# Designing a helical minibinder against an Acinetobacter DUF4240 protein

A phenylalanine on one of the target's helices sits in the middle of this site, surrounded by other aromatic rings and several acidic side chains. The target is a DUF4240 domain-containing protein from Acinetobacter, and the binder is a 94-residue miniprotein that faces it mainly with helices 2 and 3. All structures and outcomes here are computed rather than measured, so real binding may differ.

Target sequence: MNYEIKNSYFHKIIRDQKFSEFSEVRYSCFLILDYLIVAGRDLEVSFSFDELRENIDQKISDEDFITSVFYLTREDIKILDQGFSAWKAVEDRYVEVRKEKVLRMINSKQFSHPYTGIELTEDQFFEEVIPFFAVTKYFLDHKNDSI

Starting binder: MDEELEKLVEKFEEEHTIDFDEFLARLIRLFFKYLRERARRAEGMPEEERRRFLRKLYRRSRKHLMALGEHFQTGDEEAFERAVEEIEEFYEES

In silico complex, binder last:
Amino acid sequence: MNYEIKNSYFHKIIRDQKFSEFSEVRYSCFLILDYLIVAGRDLEVSFSFDELRENIDQKISDEDFITSVFYLTREDIKILDQGFSAWKAVEDRYVEVRKEKVLRMINSKQFSHPYTGIELTEDQFFEEVIPFFAVTKYFLDHKNDSI
Amino acid sequence: MDEELEKLVEKFEEEHTIDFDEFLARLIRLFFKYLRERARRAEGMPEEERRRFLRKLYRRSRKHLMALGEHFQTGDEEAFERAVEEIEEFYEES
């Protein structure tokens, strides 16, 4: 696999990570980063797993792709932030739900729709509450910086 | 505990032959292996039953996958134990 590593702040950070047994994960990180530099224009843009997957090399395995997305959410890399959203009828759109609220429901096994309060089964909850990824302010501040 | 998971934990915790980042990446690979093994149980089911089974399986697997993602973010010792528990919980759901 042949990828020309670019001279940017985040490309250096990814290059310097220890992926000795996982070169496909590193490759996936580079491809996602290249896409995000163009598509991640501001804090209001969000990405699903599917949107990220469709815009990089399809030969990368699902497990290496998923690993690379989560790797980009690490606190010491902080290119992406993971969030959750649910449909808010009053605002006629998906609105971000506080992560702590989602995790509390997961841990207690007591699920309700974040905005309507309607009791849900676990399966219904994970159908209604949608994960998303957004670029961070840190990413926007540094994405065009060179080494 | 599954033998593959136990061996992976040994490599990280006892042998120190892999670091935490590699450990988590291998956990995700193991997660997808378990997911594919479960999905194969739908072979031979009537189509409507198979569709319901797989839809339920993938929705539940998404919960565990997102929880693993949270453990990737922190990288501390507590994240290690919780990541193992998450995979065990998924493995034991049948």

## Helix 2 and the loop leading into it

According to the structural model, changing binder Ile28 to Leu decreases binding to the target. Ile28, on helix 2, rests against target Glu63, Ile66 and Phe70, whereas the mutant cannot be placed on the target with confidence. Leucine is about as large and as hydrophobic but branches one carbon farther out, so shape probably matters here. The starting sequence remains the best design so far.

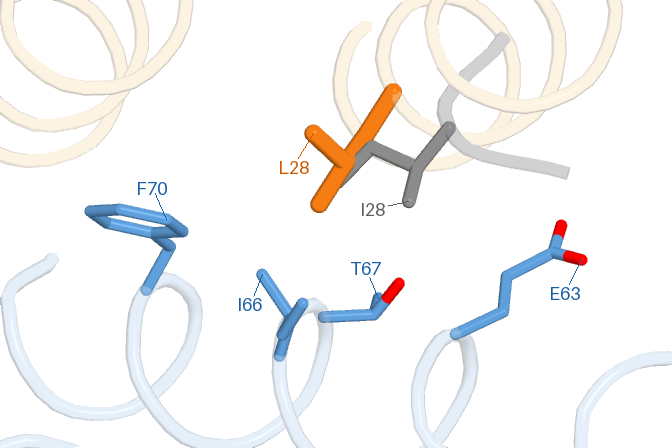
Ile28 to Leu beside target Glu63, Ile66, Thr67 and Phe70, with the old side chain gray, the new one orange and target residues blue. In every panel, a dashed line is a polar contact in that particular model; the text follows the consensus of the predictions, so the two can differ.

Relative to the best design so far, Asp19 to Tyr with Asp21 to Arg is predicted to weaken the association. The binder's loop residue Asp19 only grazes target Lys18, but Asp21 lies against target Tyr71 and forms a salt bridge with target Arg74. The mutant has no reliable docked position and is dropped. Repulsion between the two arginines is a plausible cause, though the tyrosine may contribute.

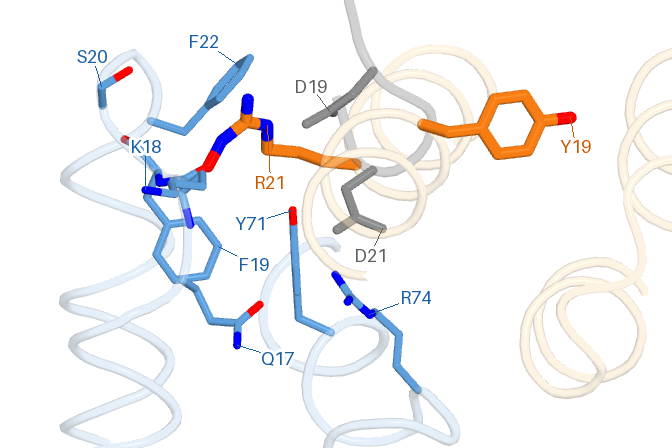
Asp19 to Tyr and Asp21 to Arg, with target residues including Lys18, Tyr71 and Arg74.

Combining Arg26 to Ile with Arg29 to Val is expected to be detrimental to binding. Both helix 2 arginines lean on target Phe22, and Arg29 also touches target Glu63 and pairs with target Asp64. The mutant's placement is uncertain. Short, branched side chains presumably lack the reach and charge that suit this aromatic and acidic patch, and both arginines stay.

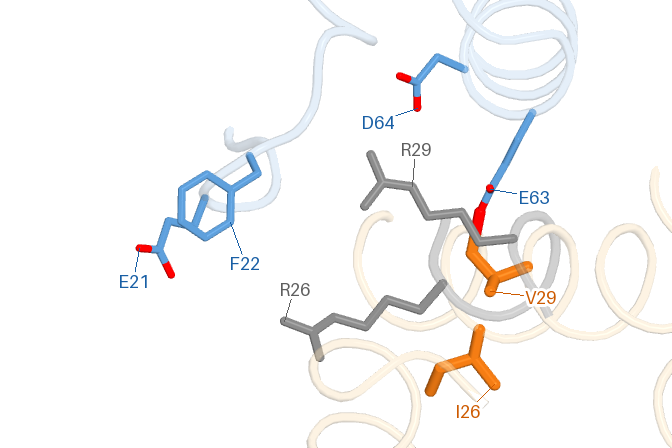
Arg26 to Ile and Arg29 to Val near target Glu21, Phe22, Glu63 and Asp64.

## The face formed by helices 2 and 3

The Arg60 to Phe mutant is predicted to bind less strongly. Arg60, on binder helix 3, makes a salt bridge with target Asp123, which an uncharged ring cannot do. That loss may be why no convincing complex emerges, and the edit is discarded.

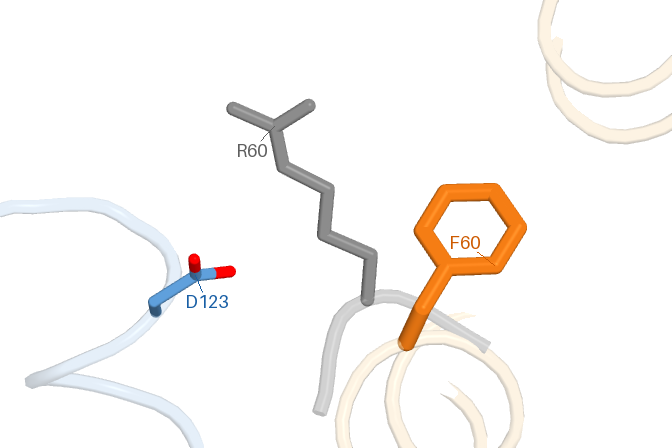
Arg60 to Phe beside target Asp123.

On this prediction, Leu65 to Phe would make binding weaker. The helix 3 leucine sits against target Phe70, as binder Ile28 does. Two rings can pack well together, but there may be too little room for a second one here. The mutant's position is too uncertain to confirm that, and Leu65 stays.

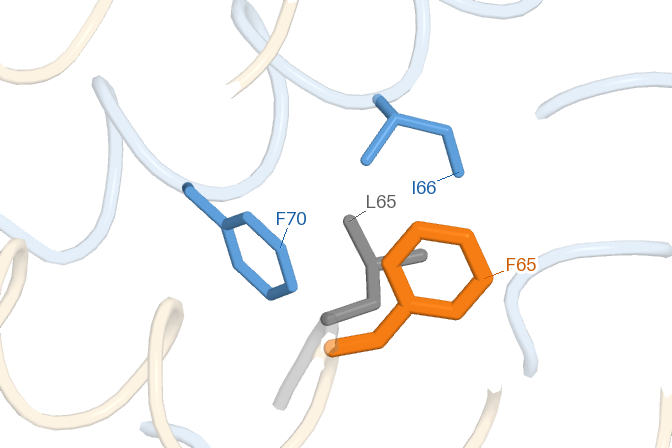
Leu65 to Phe beside target Ile66 and Phe70.

If the binder is given Ile28 to Phe and Leu65 to Pro, it is expected to bind the target worse. Both original residues touch target Phe70, and the mutant has no dependable fit. Phenylalanine adds bulk, while proline removes a backbone hydrogen bond donor and tends to bend a helix. Either could be responsible, and neither is kept.

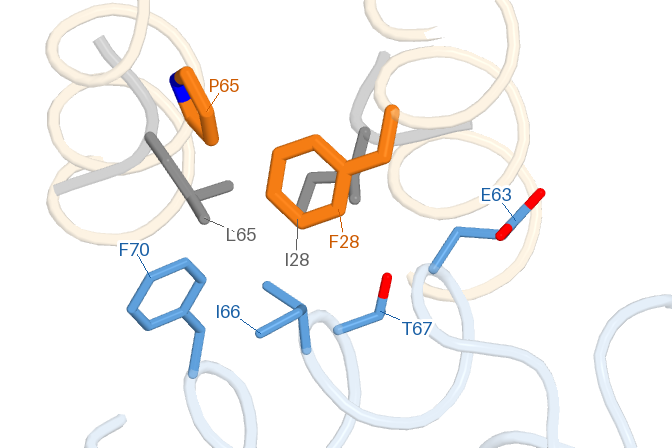
Ile28 to Phe and Leu65 to Pro, laid onto the earlier design's pose, with target Glu63, Ile66, Thr67 and Phe70.

According to the model, Arg29 to Leu decreases binding. This time binder Arg26 is intact, yet the complex is again poorly defined. Leucine could in principle cover part of target Phe22, but it cannot replace the salt bridge to target Asp64 or offer a positive charge near target Glu63. Hydrophobicity alone seems insufficient, so Arg29 is retained.

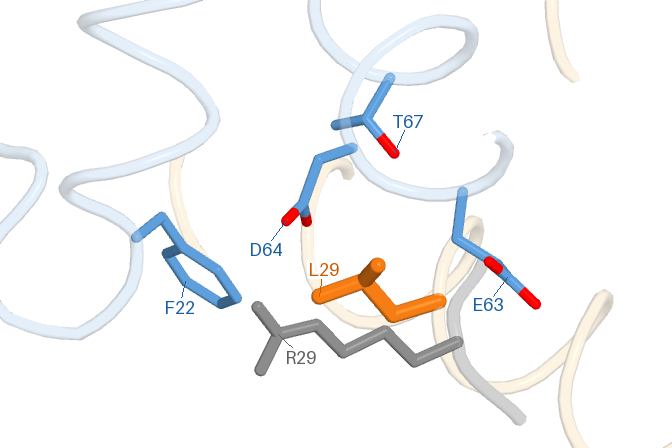
Arg29 to Leu among target Phe22, Glu63, Asp64 and Thr67.

Relative to the best design so far, still the starting sequence, Phe72 to Lys is expected to weaken the association. Phe72 on helix 3 meets the ring of target Phe70, and the lysine mutant finds no clear binding position. A flexible, charged side chain is probably a poor cover for that nonpolar surface. The edit is dropped.

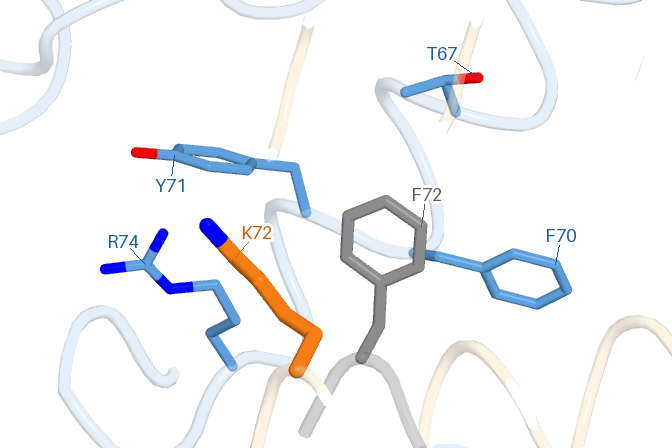
Phe72 to Lys, laid onto the earlier design's pose, with target Thr67, Phe70, Tyr71 and Arg74.

## Helix 4 and the middle of helix 2

Ile87 to Leu is predicted to be beneficial for binding. Neither side chain makes a lasting target contact from this helix 4 position, although binder Phe72 now also reaches target Thr67. A shift in the binder's internal packing could be involved, but the contacts give no direct explanation. This mutant becomes the best design so far.

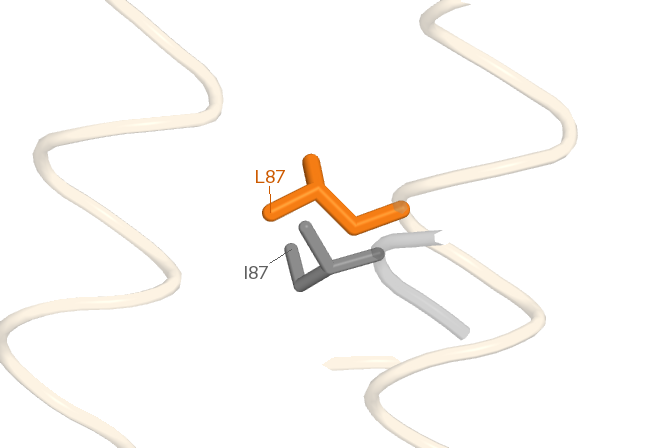
Ile87 to Leu, with no target residue close enough to be drawn.

The Ala25 to Phe mutant is predicted to bind much more strongly. Alanine's methyl group on helix 2 only brushes target Thr67, whereas the new ring nestles among target Phe19, Phe22, Thr67 and Tyr71. It appears to fill an aromatic pocket that alanine leaves mostly empty, burying nonpolar surface on both partners. Elsewhere, binder Glu70 gains a hydrogen bond to target Gln82, and binder Lys63 is no longer close to the like charge of target Lys109. Phe25 is carried forward with Leu87.

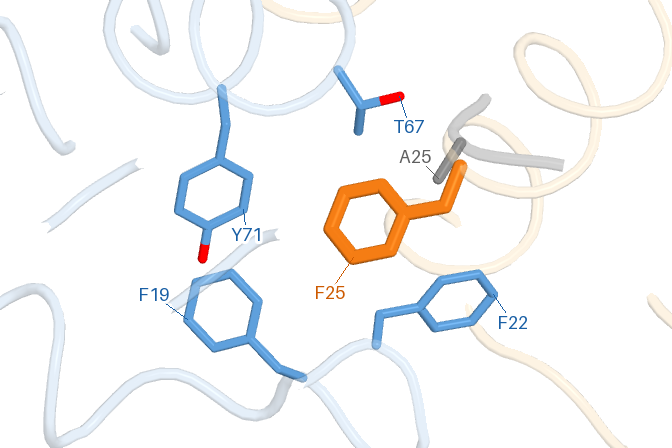
Ala25 to Phe among target Phe19, Phe22, Thr67 and Tyr71.

On this prediction, Arg82 to Leu would make binding about the same. Neither residue engages the target consistently from helix 4, which fits the lack of effect. The edit is not adopted.

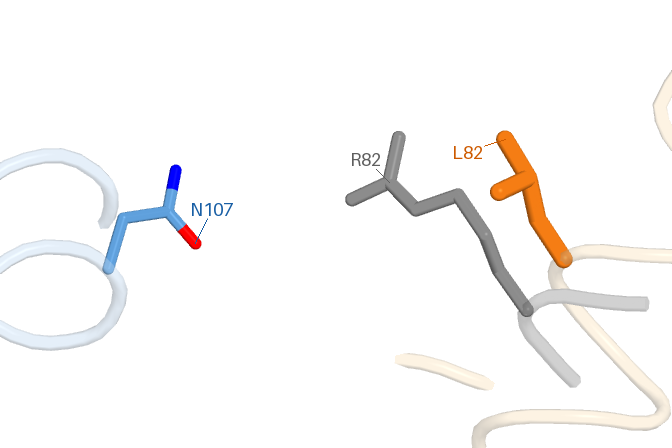
Arg82 to Leu, with target Asn107.

If the binder is given Phe32 to Ala and Arg82 to Tyr, it is expected to bind far worse. Phe32 on helix 2 lies across target Asp62, Glu63 and Ile66, and the mutant yields no trustworthy complex. Losing that broad ring is the likelier cause, since binder position 82 has no regular contact and tolerates leucine. Tyrosine is not tested there alone, however, so the blame is uncertain. Both edits are discarded.

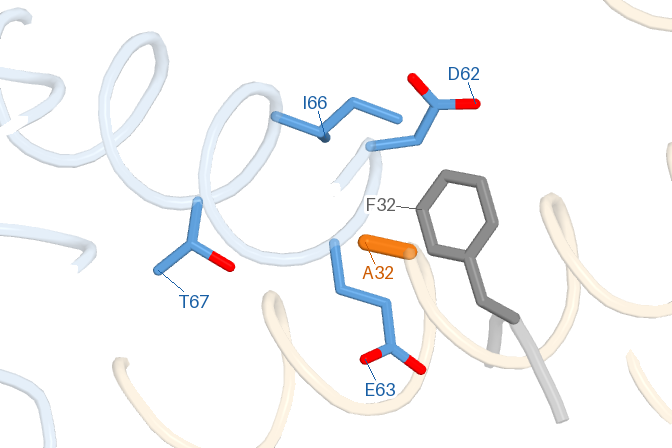
Phe32 to Ala beside target Asp62, Glu63, Ile66 and Thr67.

According to the structural model, Ile28 to Val decreases binding. Valine keeps the contact with target Glu63 but, being one carbon smaller, no longer reaches target Phe70. Binder Met66 also loses that ring, and binder Lys63 is again near target Lys109. Taken with the leucine mutant, this suggests that the position needs both the length and the branching of isoleucine, which stays.

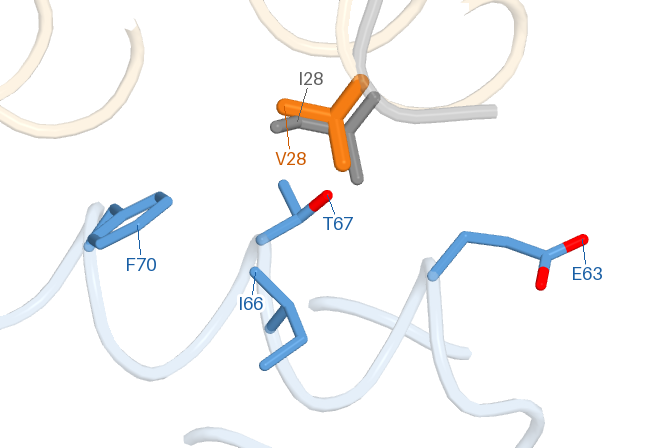
Ile28 to Val beside target Glu63, Ile66, Thr67 and Phe70.

## The edges of the interface

Relative to the best design so far, Arg59 to Ile with Arg60 to Tyr is predicted to weaken the association. On helix 3, Arg59 touches target Glu127, while Ile59 touches target Phe126 as well. Tyr60 gives up the salt bridge to target Asp123 and finds no steady partner.

Contacts also shift farther away: binder Phe20, Phe25 and Ile28 pick up target Arg74, Val25 and Thr67, respectively, while binder Arg29, Met66 and Phe72 lose their packing against target Glu63, Phe70 and Thr67. The missing salt bridge is a reasonable suspect, given the earlier result with phenylalanine at position 60. The pair is dropped.

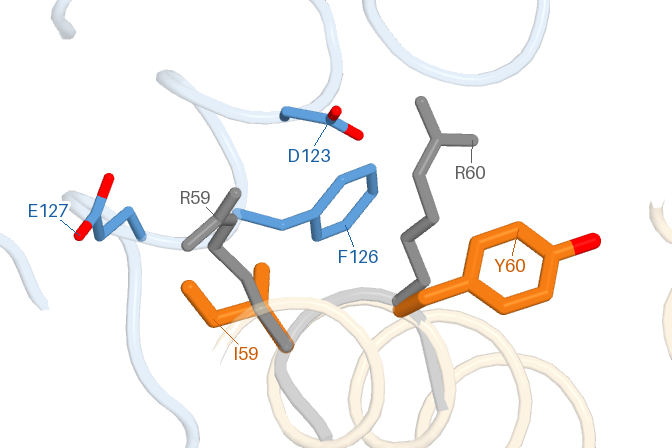
Arg59 to Ile and Arg60 to Tyr near target Asp123, Phe126 and Glu127.

Asp21 to Asn is expected to be detrimental to binding. The amide is nearly the same shape as the acid, but the salt bridge to target Arg74 becomes a hydrogen bond. Binder Phe32 loses target Asp62, binder Met66 trades target Phe70 for Phe84, and binder Lys63 approaches target Lys109. The cost could come from the lost charge or from these distant shifts, and Asp21 stays.

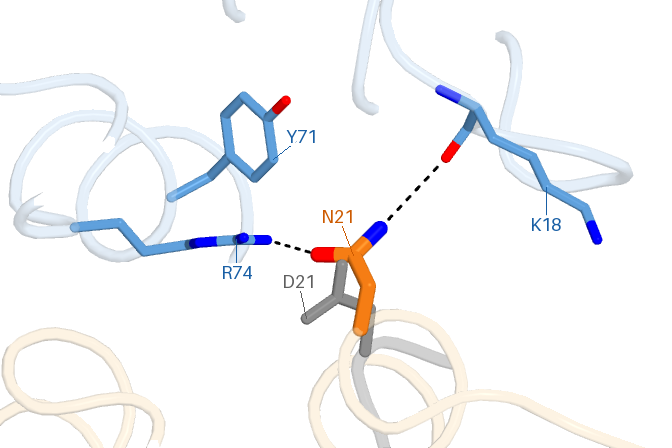
Asp21 to Asn beside target Lys18, Tyr71 and Arg74.

The mutant with Arg59 to Ile and Ala79 to Asp is predicted to bind more strongly. Ile59 again adds target Phe126 to the contact with target Glu127, setting a hydrophobic side chain against a ring. This time binder Arg60 is preserved, and binder Arg55 gains a salt bridge with target Glu127. Position 79, in a binder loop, has no persistent target contact before or after. The contacts point toward Ile59, but neither edit is tested alone. Both join the best design so far.

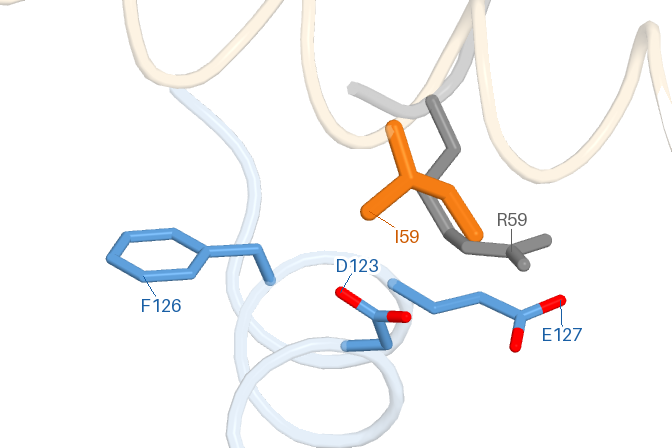
Arg59 to Ile near target Asp123, Phe126 and Glu127.

On this prediction, Asp21 to Asn in the updated design would leave binding essentially unchanged. The salt bridge to target Arg74 again becomes a hydrogen bond. Binder Phe25, Met66 and Glu70 gain packing against target Val25, Phe84 and Lys99, respectively, while binder Arg62 loses target Ile130. Met66 does not lose target Phe70 this time, which suggests that the edit's cost depends on how the rest of the interface settles. It is not adopted.

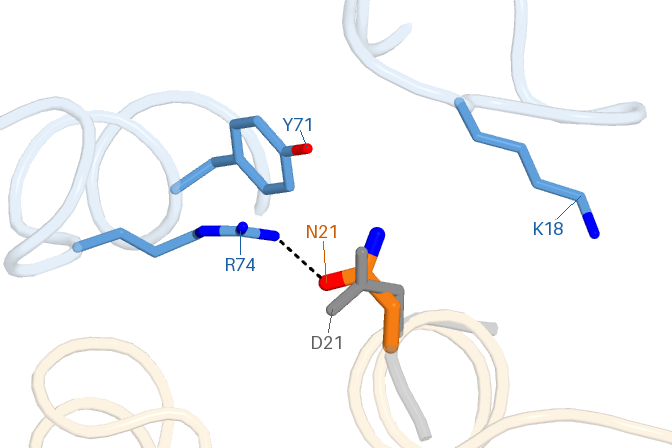
Asp21 to Asn, with target Lys18, Tyr71 and Arg74.

If the binder is given Phe72 to Tyr, it is expected to bind the target worse. Phenylalanine contacts target Thr67 and Phe70, while tyrosine keeps Phe70 but exchanges Thr67 for target Tyr71 and Arg74. Binder Phe25 and Ile28 gain target Val25 and Thr67. Binder Met66, however, picks up target Phe84 while losing its packing against target Phe49, Phe70 and Gln82. Accommodating the hydroxyl may nudge helix 3 and unseat the methionine, so new local contacts need not mean a better interface. Phe72 stays.

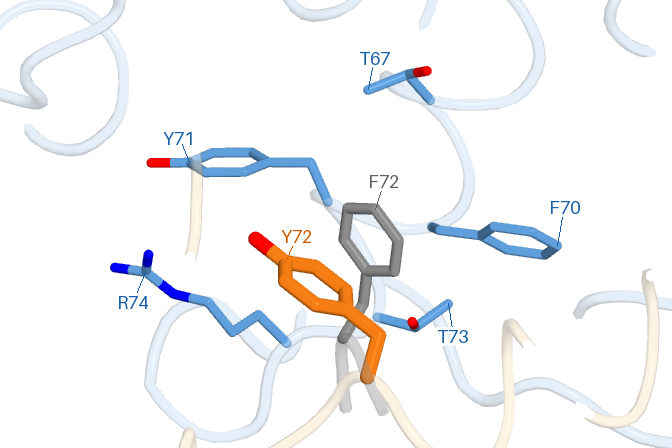
Phe72 to Tyr among target Thr67, Phe70, Tyr71, Thr73 and Arg74.

## The interface as a whole

The best design overall carries Ala25 to Phe, Arg59 to Ile, Ala79 to Asp and Ile87 to Leu. Its interface is modelled with confidence, and it is predicted to bind far better than the starting design.

Final binder: MDEELEKLVEKFEEEHTIDFDEFLFRLIRLFFKYLRERARRAEGMPEEERRRFLRKLYIRSRKHLMALGEHFQTGDEEDFERAVEELEEFYEES

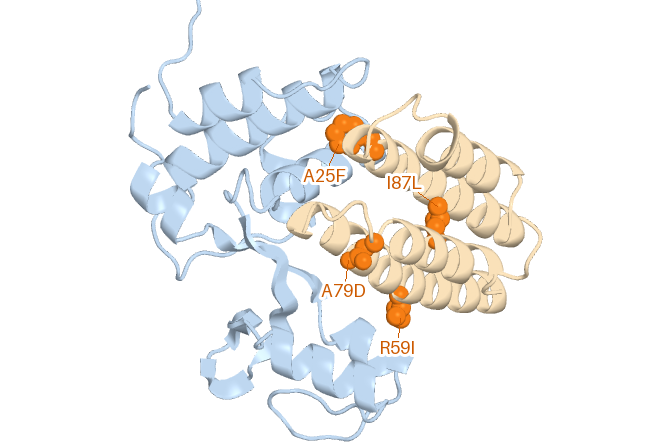
The whole final complex, with the target pale blue, the binder pale orange and the side chains that differ from the start as orange spheres.

The predictions favor a closely fitted hydrophobic centre. The clearest gain comes from phenylalanine at binder position 25, among target Phe19, Phe22 and Tyr71. Around target Ile66 and Phe70, they favor keeping binder Ile28, Phe32, Leu65 and Phe72. Binder Met66 is never edited, but it loses target Phe70 in several mutants with weaker predicted binding, so its packing is worth watching.

Around that centre, the predictions favor complementary charge, especially binder Arg29 facing target Asp64 and binder Arg60 facing target Asp123. Aspartate is the safer choice at binder position 21, opposite target Arg74, although asparagine is tolerated in the final background. Binder Ile59 against target Phe126 is favored together with binder Asp79, and leucine is preferred at binder position 87 despite having no steady target contact.

The edits to avoid, on these predictions, are those that replace the binder's salt-bridging arginines with uncharged side chains, strip the ring from position 32, or put a charge, a hydroxyl or a proline into the cluster around target Phe70. Even leucine or valine in place of binder Ile28 is expected to cost binding.